The target is UPF0234 protein A3I63_09460, from unclassified Betaproteobacteria.

Target sequence: MPSFDIVSQVNAQEVRNAVEQANKEIQNRFDFKGSDARIEQAELVLSVFGDDEFKLGQVLDVLRARLTKRSVDVRCLEQGAIEKISGDKVKRAVTVRTGVPQDRGKQIQKLLKDAKLKVSASIQGDAVRVAGAKKDDLQAAMQLVRKNVTDLPLQMINFRD

Starting minibinder: QSPLFRLAYRQFRRQMRRMYRAFEGGDPALPYTREDARQLARMVATNPLYRRLFLRYLRELRQ

The predicted pose of the binder on its target:
């Protein structure tokens, strides 16, 4: 039976490379000179630092641009609260999410059912498998999901006949 | 003006005054180079926020 998987995958090496390039840009830009602006990485948690809230926002802008240049969809980022640290400086944890959350998997199942497409959707760990008799129905399911689930990056992979 | 814009402008004005002293005053303690001036020009040309900050700075110089 024709099928495909909906996943939300992130290339961890490209995230590391993007963080490295973002920090190099911050070290070389005139508008960061004399500041404590930087990004520290622990696995998929990125700690963003700045001397004030405006500079923190600028560091985030650099990070997003470098991730985008490396084809990392920045919708995978989940920003935590701004925390005040010593010297009145600020930081913010930014988590790189991976996988399709169960609530989003259920959302996809409901979306496809409500549209009455002749497909079935099953949650397979951190992915959603969509199966149907006709490839046209699978194509319609992909388009519907892309149009309606816009708050995280999704990829359609593992196409089968 | 928003509080975040006022903070941004204060930072921008500080950088502009330091850059001016480095180039016009010949102050060797200030760490600015001509590449920094080129970066500023590019950012003003391509970034609406920096354009707003720069225009605000120019208006204040007239006073």
């Amino acid at each position: 039976m024709p099928s495909f998987d909906i996943v939300s995958q992130v290339n961890a090496q490209e995230v590391r490379n993007a963080v490295e390039q973002a920090n190099k840009e911050i070290q070389n830009r005139f508008d960061f000179k004399g500041s404590d602006a930087r990004i520290e990485q622990a696995e998929l948690v990125l700690s963003v630092f700045g001397d004030d809230e405006f500079k923190l926002g600028q560091v985030l802008d650099v990070l997003r641009a470098r991730l985008t240049k490396r084809s990392v969809d920045v919708r995978c980022l989940e920003q935590g609260a701004i925390e005040k640290i010593s010297g009145d400086k600020v930081k913010r944890a930014v988590t790189v999410r991976t996988g399709v959350p169960q609530d989003r998997g259920k959302q996809i199942q409901k979306l496809l059912k409500d549209a009455k497409l002749k497909v079935s959707a099953s949650i397979q760990g951190d992915a959603v498998r969509v199966a149907g008799a006709k490839k046209d129905d699978l194509q319609a399911a992909m388009q519907l999901v892309r149009k309606n689930v816009t708050d995280l990056p999704l990829q359609m992979i593992n196409f089968r006949d | 003006q928003s509080p975040l814009f006022r903070l941004a402008y204060r930072q921008f004005r500080r950088q502009m005054r330091r850059m001016y002293r480095a180039f016009e005053g010949g102050d060797p303690a200030l760490p600015y180079t001509r590449e920094d001036a080129r970066q500023l020009a590019r950012m003003v040309a391509t970034n609406p926020l920096y354009r707003r900050l720069f225009l605000r700075y120019l208006r204040e110089l007239r006073q």

Nothing here was measured: every structure and every outcome is a computed prediction.

The first design swaps the binder's Leu7 to Tyr and Ala8 to Leu. Both sit in the first helix and rest against the target's Phe54, and Leu7 also touches the target's Asp52. The modelled interface deteriorates, and the binder has no reliable placement. Two larger side chains may crowd Phe54, though their effects cannot be separated.

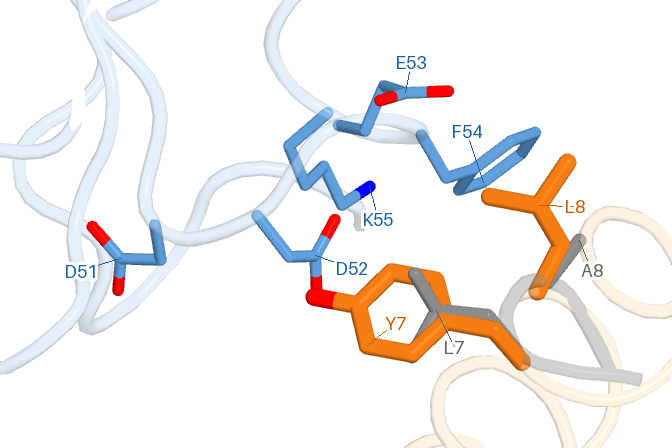
Leu7 to Tyr and Ala8 to Leu, laid onto the earlier pose near target Asp52 and Phe54, with old side chains gray, new ones orange and target residues blue. Throughout, dashed lines are the polar contacts of just the one model drawn; the discussion ignores those that don't recur across predictions.

Returning to the start, the next design swaps Glu24 to Phe and Leu40 to Ser. Glu24, in the first helix, has no lasting contact with the target, while Leu40, in the second, lies against the target's Phe30. The modelled interface deteriorates, leaving the pose uncertain. A polar hydroxyl may suit that aromatic ring poorly, but the added Phe could also be responsible.

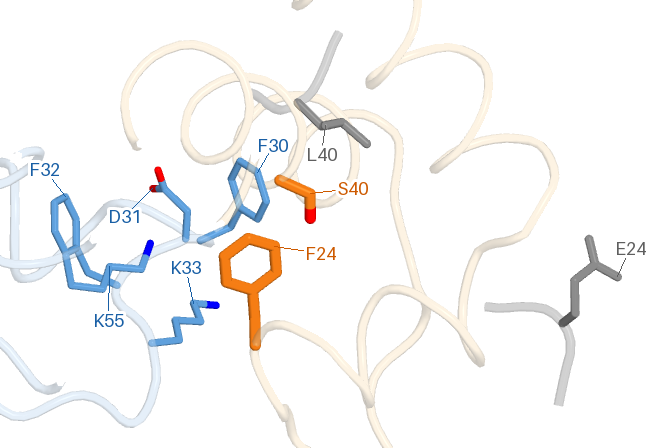
Glu24 to Phe and Leu40 to Ser, laid onto the earlier pose near target Phe30, Asp31 and Lys33.

Gln11 to Asn comes with Gln39 to Arg. Gln11, in the binder's first helix, only grazes the target's Asp52. Gln39, in the second, hydrogen-bonds to the target backbone at Asn28 and Phe30 and leans on Phe30. This pair makes the modelled interface deteriorate, with no dependable pose. Arg may be unable to reproduce the amide's backbone bonds, although neither swap is tested alone.

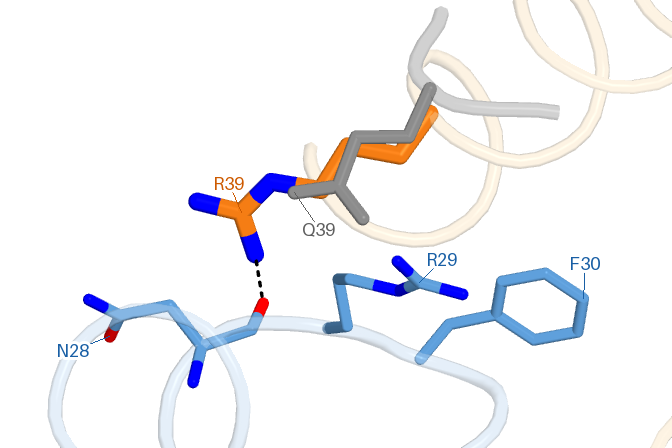
Gln39 to Arg beside target Asn28, Arg29 and Phe30.

Another design combines Leu7 to Phe, beside the target's Asp52 and Phe54, with Leu40 to Ala, beside its Phe30. The modelled interface deteriorates and no clear pose emerges. A rigid ring may fit position 7 poorly, but both aromatic patches are affected at once, so the cause stays open.

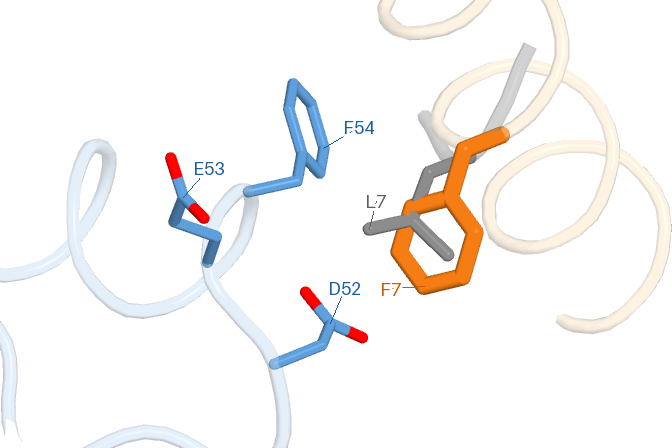
Leu7 to Phe beside target Asp52, Glu53 and Phe54.

Tyr50, in the binder's third helix, hydrogen-bonds to the target's Asp31 and Gln58. Swapping Tyr50 to Phe makes the modelled interface deteriorate, and the binder cannot be placed with confidence. Phe differs only in lacking the hydroxyl, which suggests that this group's hydrogen bonds help hold the binder in position.

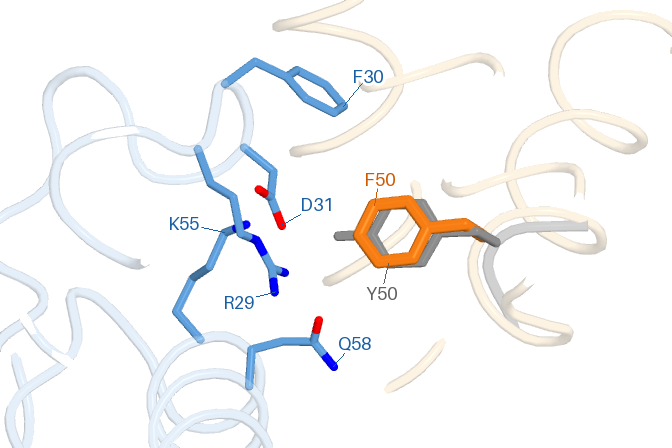
Tyr50 to Phe near target Asp31 and Gln58.

Tyr50 to Met puts a flexible side chain at that same site, by the target's Asp31 and Gln58. Again the modelled interface deteriorates and the pose is unresolved. Met has no hydrogen-bond donor in its side chain, so it probably leaves the carboxylate without a partner. The starting sequence remains the best design so far.

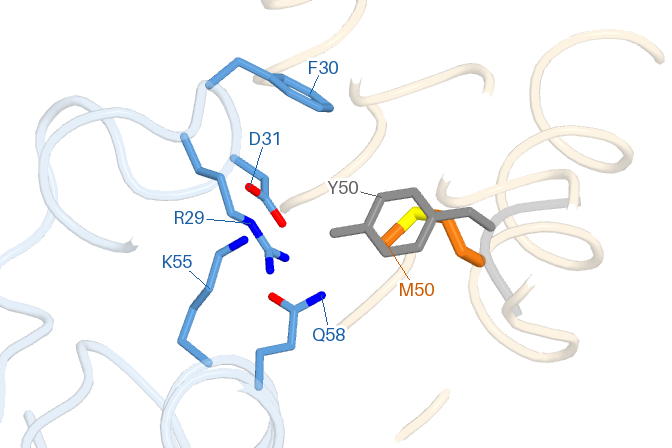
Tyr50 to Met near target Phe30, Asp31 and Gln58.

The next design swaps Gln11 to His and Tyr32 to Phe. Gln11 just reaches the target's Asp52, and Tyr32, in a binder loop, brushes the target's Phe30 and Lys33. The modelled interface improves, and both swaps are kept. His11 hydrogen-bonds to Asp52 and lies against the target's Phe54 and Lys55, while the binder's Phe32 settles onto Phe30 and Lys33. Elsewhere in the binder, Gln15 gains a bond to the Phe30 backbone, Pro31 meets Lys33, and Leu49 leaves Phe54. An imidazole offers both a donor and a flat face, which plausibly suits this site, but either swap could explain the gain.

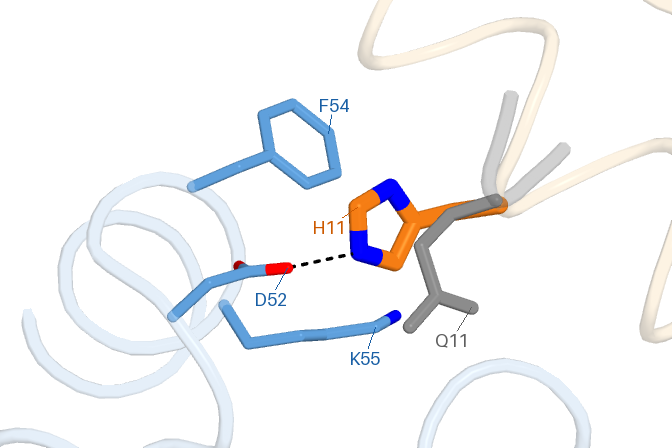
Gln11 to His beside target Asp52, Phe54 and Lys55.

On that background come two swaps in the first helix, Leu4 to Ile and Gln15 to Asn. Leu4 touches the target's Phe54, and Gln15 rests on its Phe30 and hydrogen-bonds to its backbone at Phe30 and Lys33. The modelled interface improves, making this the best design so far. Ile4 keeps the Phe54 contact, whereas the shorter Asn15 only skims the target's Phe30 and Asp31. The binder's Gln39 and Leu49 regain packing on Phe30 and Phe54 respectively, while its Pro31 and Asp36 lose packing on Lys33. The binder may sit a little differently, but these exchanges do not clearly explain the gain.

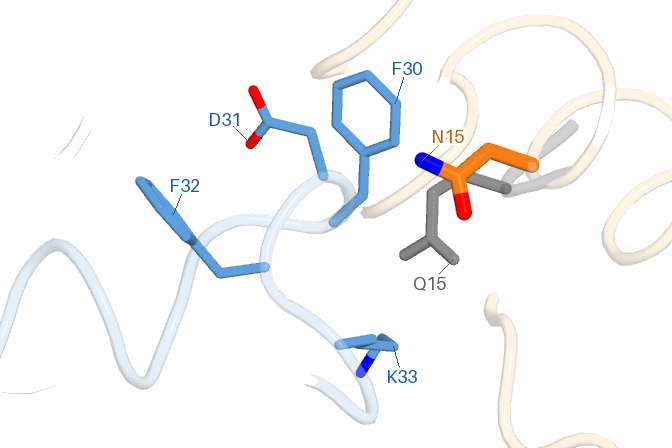
Gln15 to Asn near target Phe30, Asp31 and Lys33.

Tyr50 to Arg places a positive charge where the hydroxyl bonds to the target's Asp31 and Gln58. The modelled interface deteriorates sharply, with no trustworthy pose. Although Arg can pair with a carboxylate, the site seems to require Tyr's particular reach and shape.

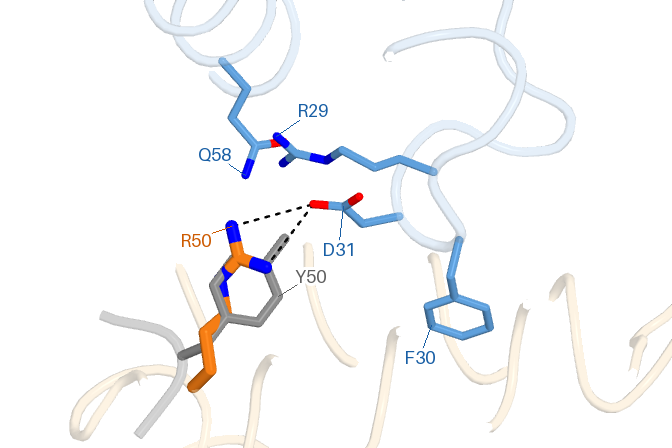
Tyr50 to Arg near target Arg29, Asp31 and Gln58.

Asp36, in the binder's second helix, forms a salt bridge with the target's Lys33 and touches its Phe30. With Asp36 to Met, the modelled interface deteriorates. Met still reaches Phe30, and the binder's Asn15 gains packing there as its Phe32 loses it. The salt bridge is gone, the likeliest reason for the decline, so Asp stays.

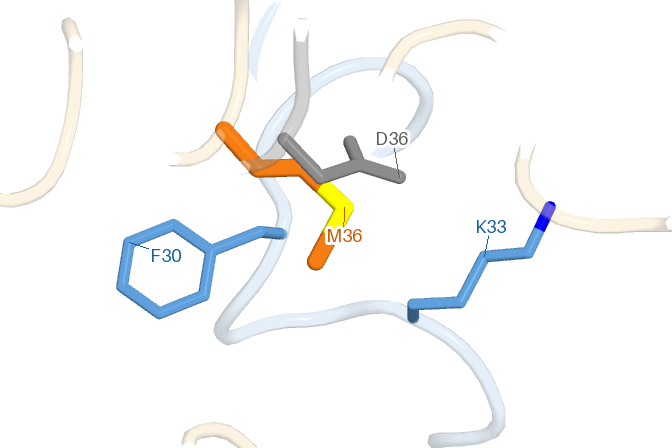
Asp36 to Met beside target Phe30 and Lys33.

Arg18 to Gly removes a first-helix side chain that hydrogen-bonds to the backbone of the target's Lys33. The modelled interface improves, and the swap is carried forward. Gly18 makes no persistent contact, so the contacts do not account for the result, especially as Gly usually destabilizes helices. One possibility is that removing a positive charge near Lys33 outweighs the lost bond.

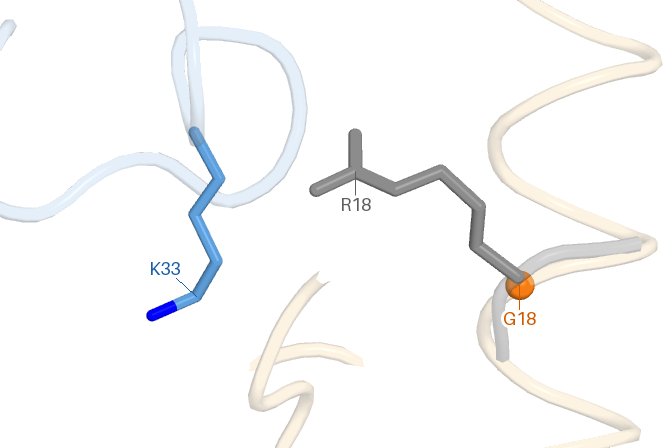
Arg18 to Gly near target Lys33.

Leu7 to Met changes the binder residue lying against the target's Asp52 and Phe54. The modelled interface is essentially unchanged, and Leu is retained. Met touches the same two residues, presumably because a flexible nonpolar chain of similar volume can fill the same space.

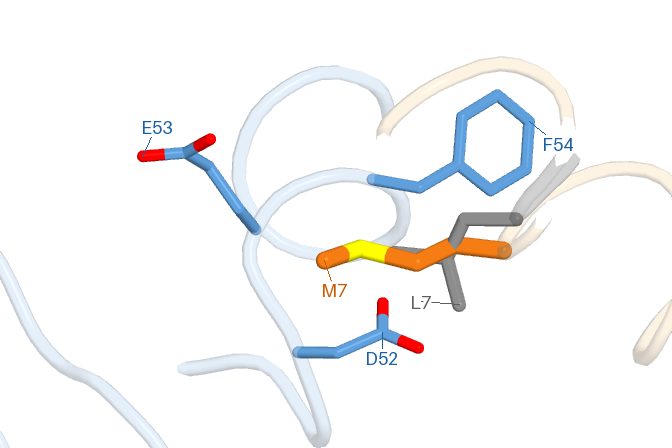
Leu7 to Met beside target Asp52, Glu53 and Phe54.

The following design pairs Leu7 to Phe with Phe32 to Met. Leu7 contacts the target's Asp52 and Phe54, and the binder's Phe32 contacts the target's Phe30 and Lys33. A large deterioration of the modelled interface follows, and the pose becomes uncertain. Every design with a ring at position 7 has lost ground, suggesting a poor fit, though each carries a second swap and the loop may also miss its aromatic residue here.

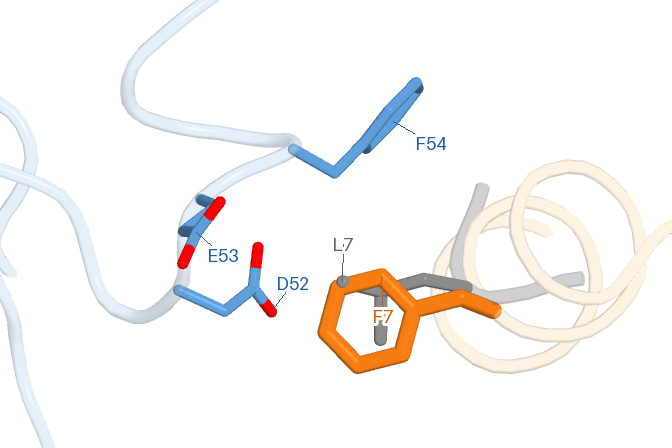
Leu7 to Phe near target Asp52, Glu53 and Phe54.

Leu7 to Gln is combined with Tyr50 to Asp. Leu7 covers part of the target's Phe54, and Tyr50 now lies against the target's Phe30 and Asp31 as well as bonding to Asp31 and Gln58. The modelled interface deteriorates greatly, without a credible pose. Asp50 would bring a negative charge toward Asp31, and Gln7 would put an amide against a nonpolar ring. Either could be costly.

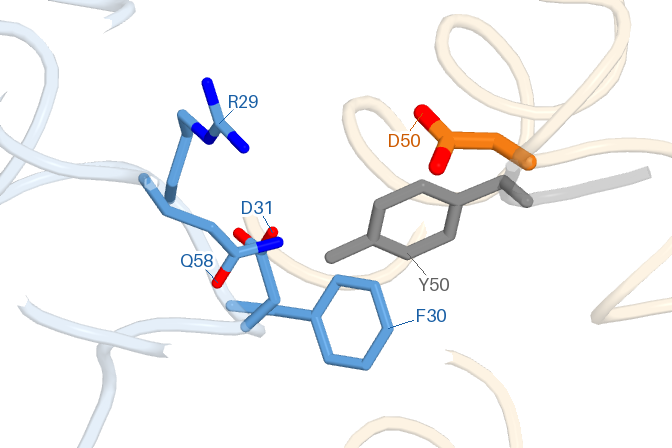
Tyr50 to Asp near target Phe30, Asp31 and Gln58.

The same binder positions, with the same target neighbours, next take Leu7 to Lys and Tyr50 to Leu. Here too the modelled interface deteriorates steeply and the binder finds no settled placement. Lys might have paired with the target's Asp52, but Leu cannot supply Tyr50's hydrogen bonds, so this design says little about Lys alone.

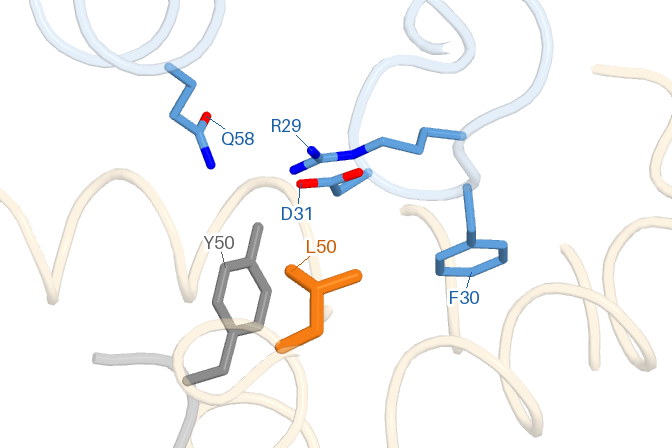
Tyr50 to Leu near target Phe30, Asp31 and Gln58.

Leu7 to Ile accompanies Met43 to Leu. Leu7 touches the target's Asp52 and Phe54, while Met43, in the second helix, rests on its Phe30. The modelled interface deteriorates markedly. Ile7 keeps Phe54 but loses Asp52, and Leu43 still meets Phe30. So small a change in contacts hardly explains the drop, although altered branching at either position may disturb a close fit.

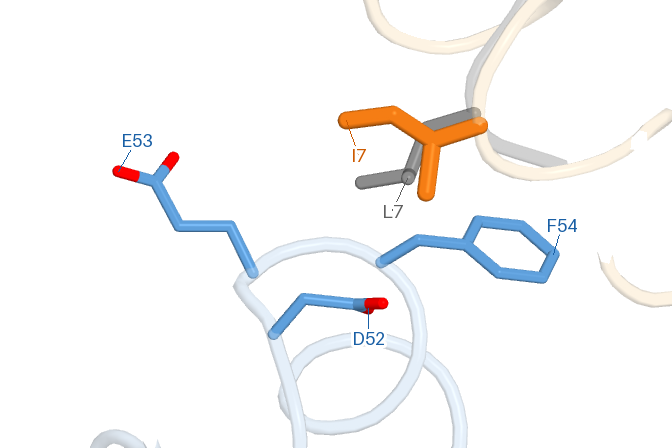
Leu7 to Ile beside target Asp52, Glu53 and Phe54.

Phe32 to Tyr restores the binder's original loop residue, and comes with Leu40 to Ala. Both outgoing side chains touch the target's Phe30, and Phe32 also touches its Lys33. The modelled interface improves, giving a new best design so far. Tyr32 keeps only Lys33, while Ala40 still reaches Phe30. The binder's His11 loses packing on Phe54, and its Met19 on Phe30. Fewer contacts do not explain a gain, though a smaller residue might let the second helix sit closer. Ala40 appeared earlier in a design that deteriorated, so that result may have reflected Phe7 or the different background.

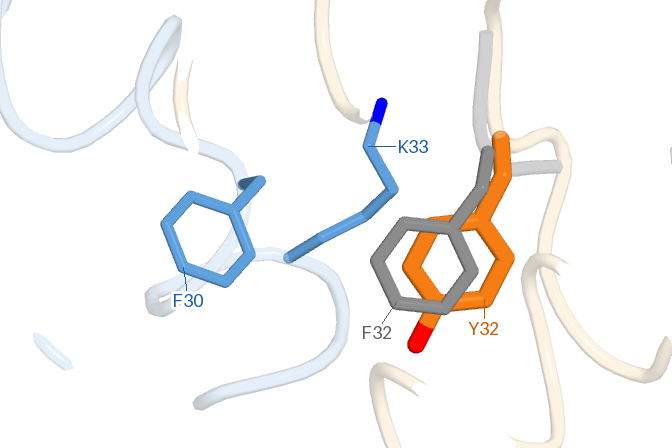
Phe32 to Tyr beside target Phe30 and Lys33.

Asn47 to Arg alters a binder loop residue with no stable target contact. The modelled interface stays about level, and Asn is kept. Arg47 lies near the target's Arg29, where like charges offer no obvious benefit, and the loop may be exposed enough to tolerate them.

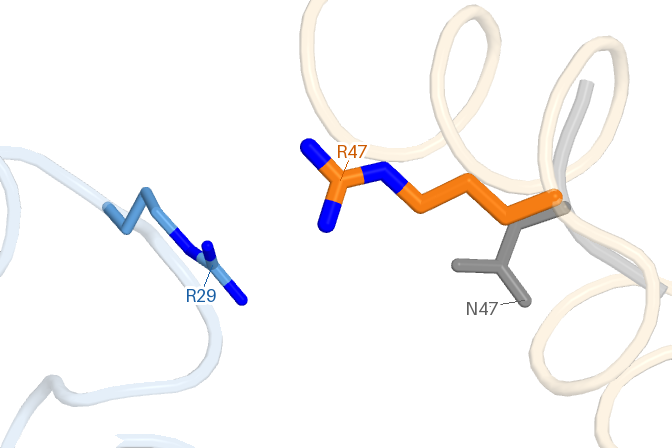
Asn47 to Arg near target Arg29.

The best design overall carries Leu4 to Ile, Gln11 to His, Gln15 to Asn, Arg18 to Gly and Leu40 to Ala, with position 32 back at Tyr. Its modelled interface is confidently predicted and far better than the starting one.

Final minibinder: QSPIFRLAYRHFRRNMRGMYRAFEGGDPALPYTREDARQAARMVATNPLYRRLFLRYLRELRQ

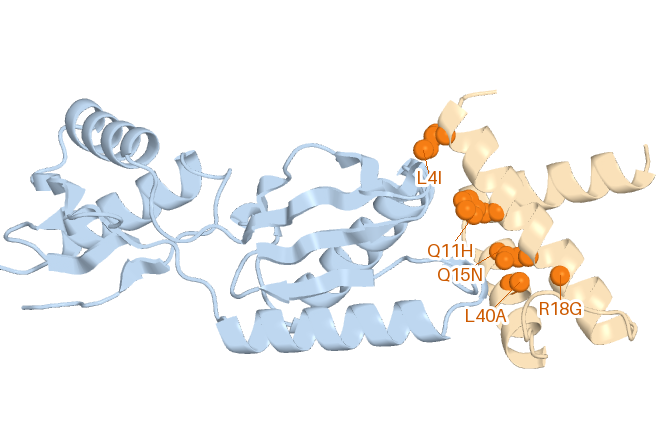
The whole final complex, with the target pale blue, the binder pale orange and side chains that differ from the start as orange spheres.

The predictions favor a binder that covers two aromatic residues on this target, Phe54 and Phe30, and bonds to the polar groups around them. Against Phe54, they favor modest nonpolar side chains: the binder's Ile4, Leu7, Ala8 and Leu49, with Met tolerated at position 7. Beside these, His11 hydrogen-bonds to the target's Asp52. Around Phe30 sit the binder's Asn15, Ala40 and Met43, while its Gln39 amide bonds to the target backbone. The target's Lys33 pairs with the binder's Asp36 and lies against its Leu30 and Tyr32.

The clearest predicted preference is for Tyr at binder position 50, whose hydroxyl reaches the target's Asp31 and Gln58. Single swaps argue against replacing that Tyr or removing the charge at position 36, and favor Gly over Arg at position 18. Paired swaps caution, less firmly, against aromatic or polar residues at position 7, Arg at 39, and combining Ile7 with Leu43.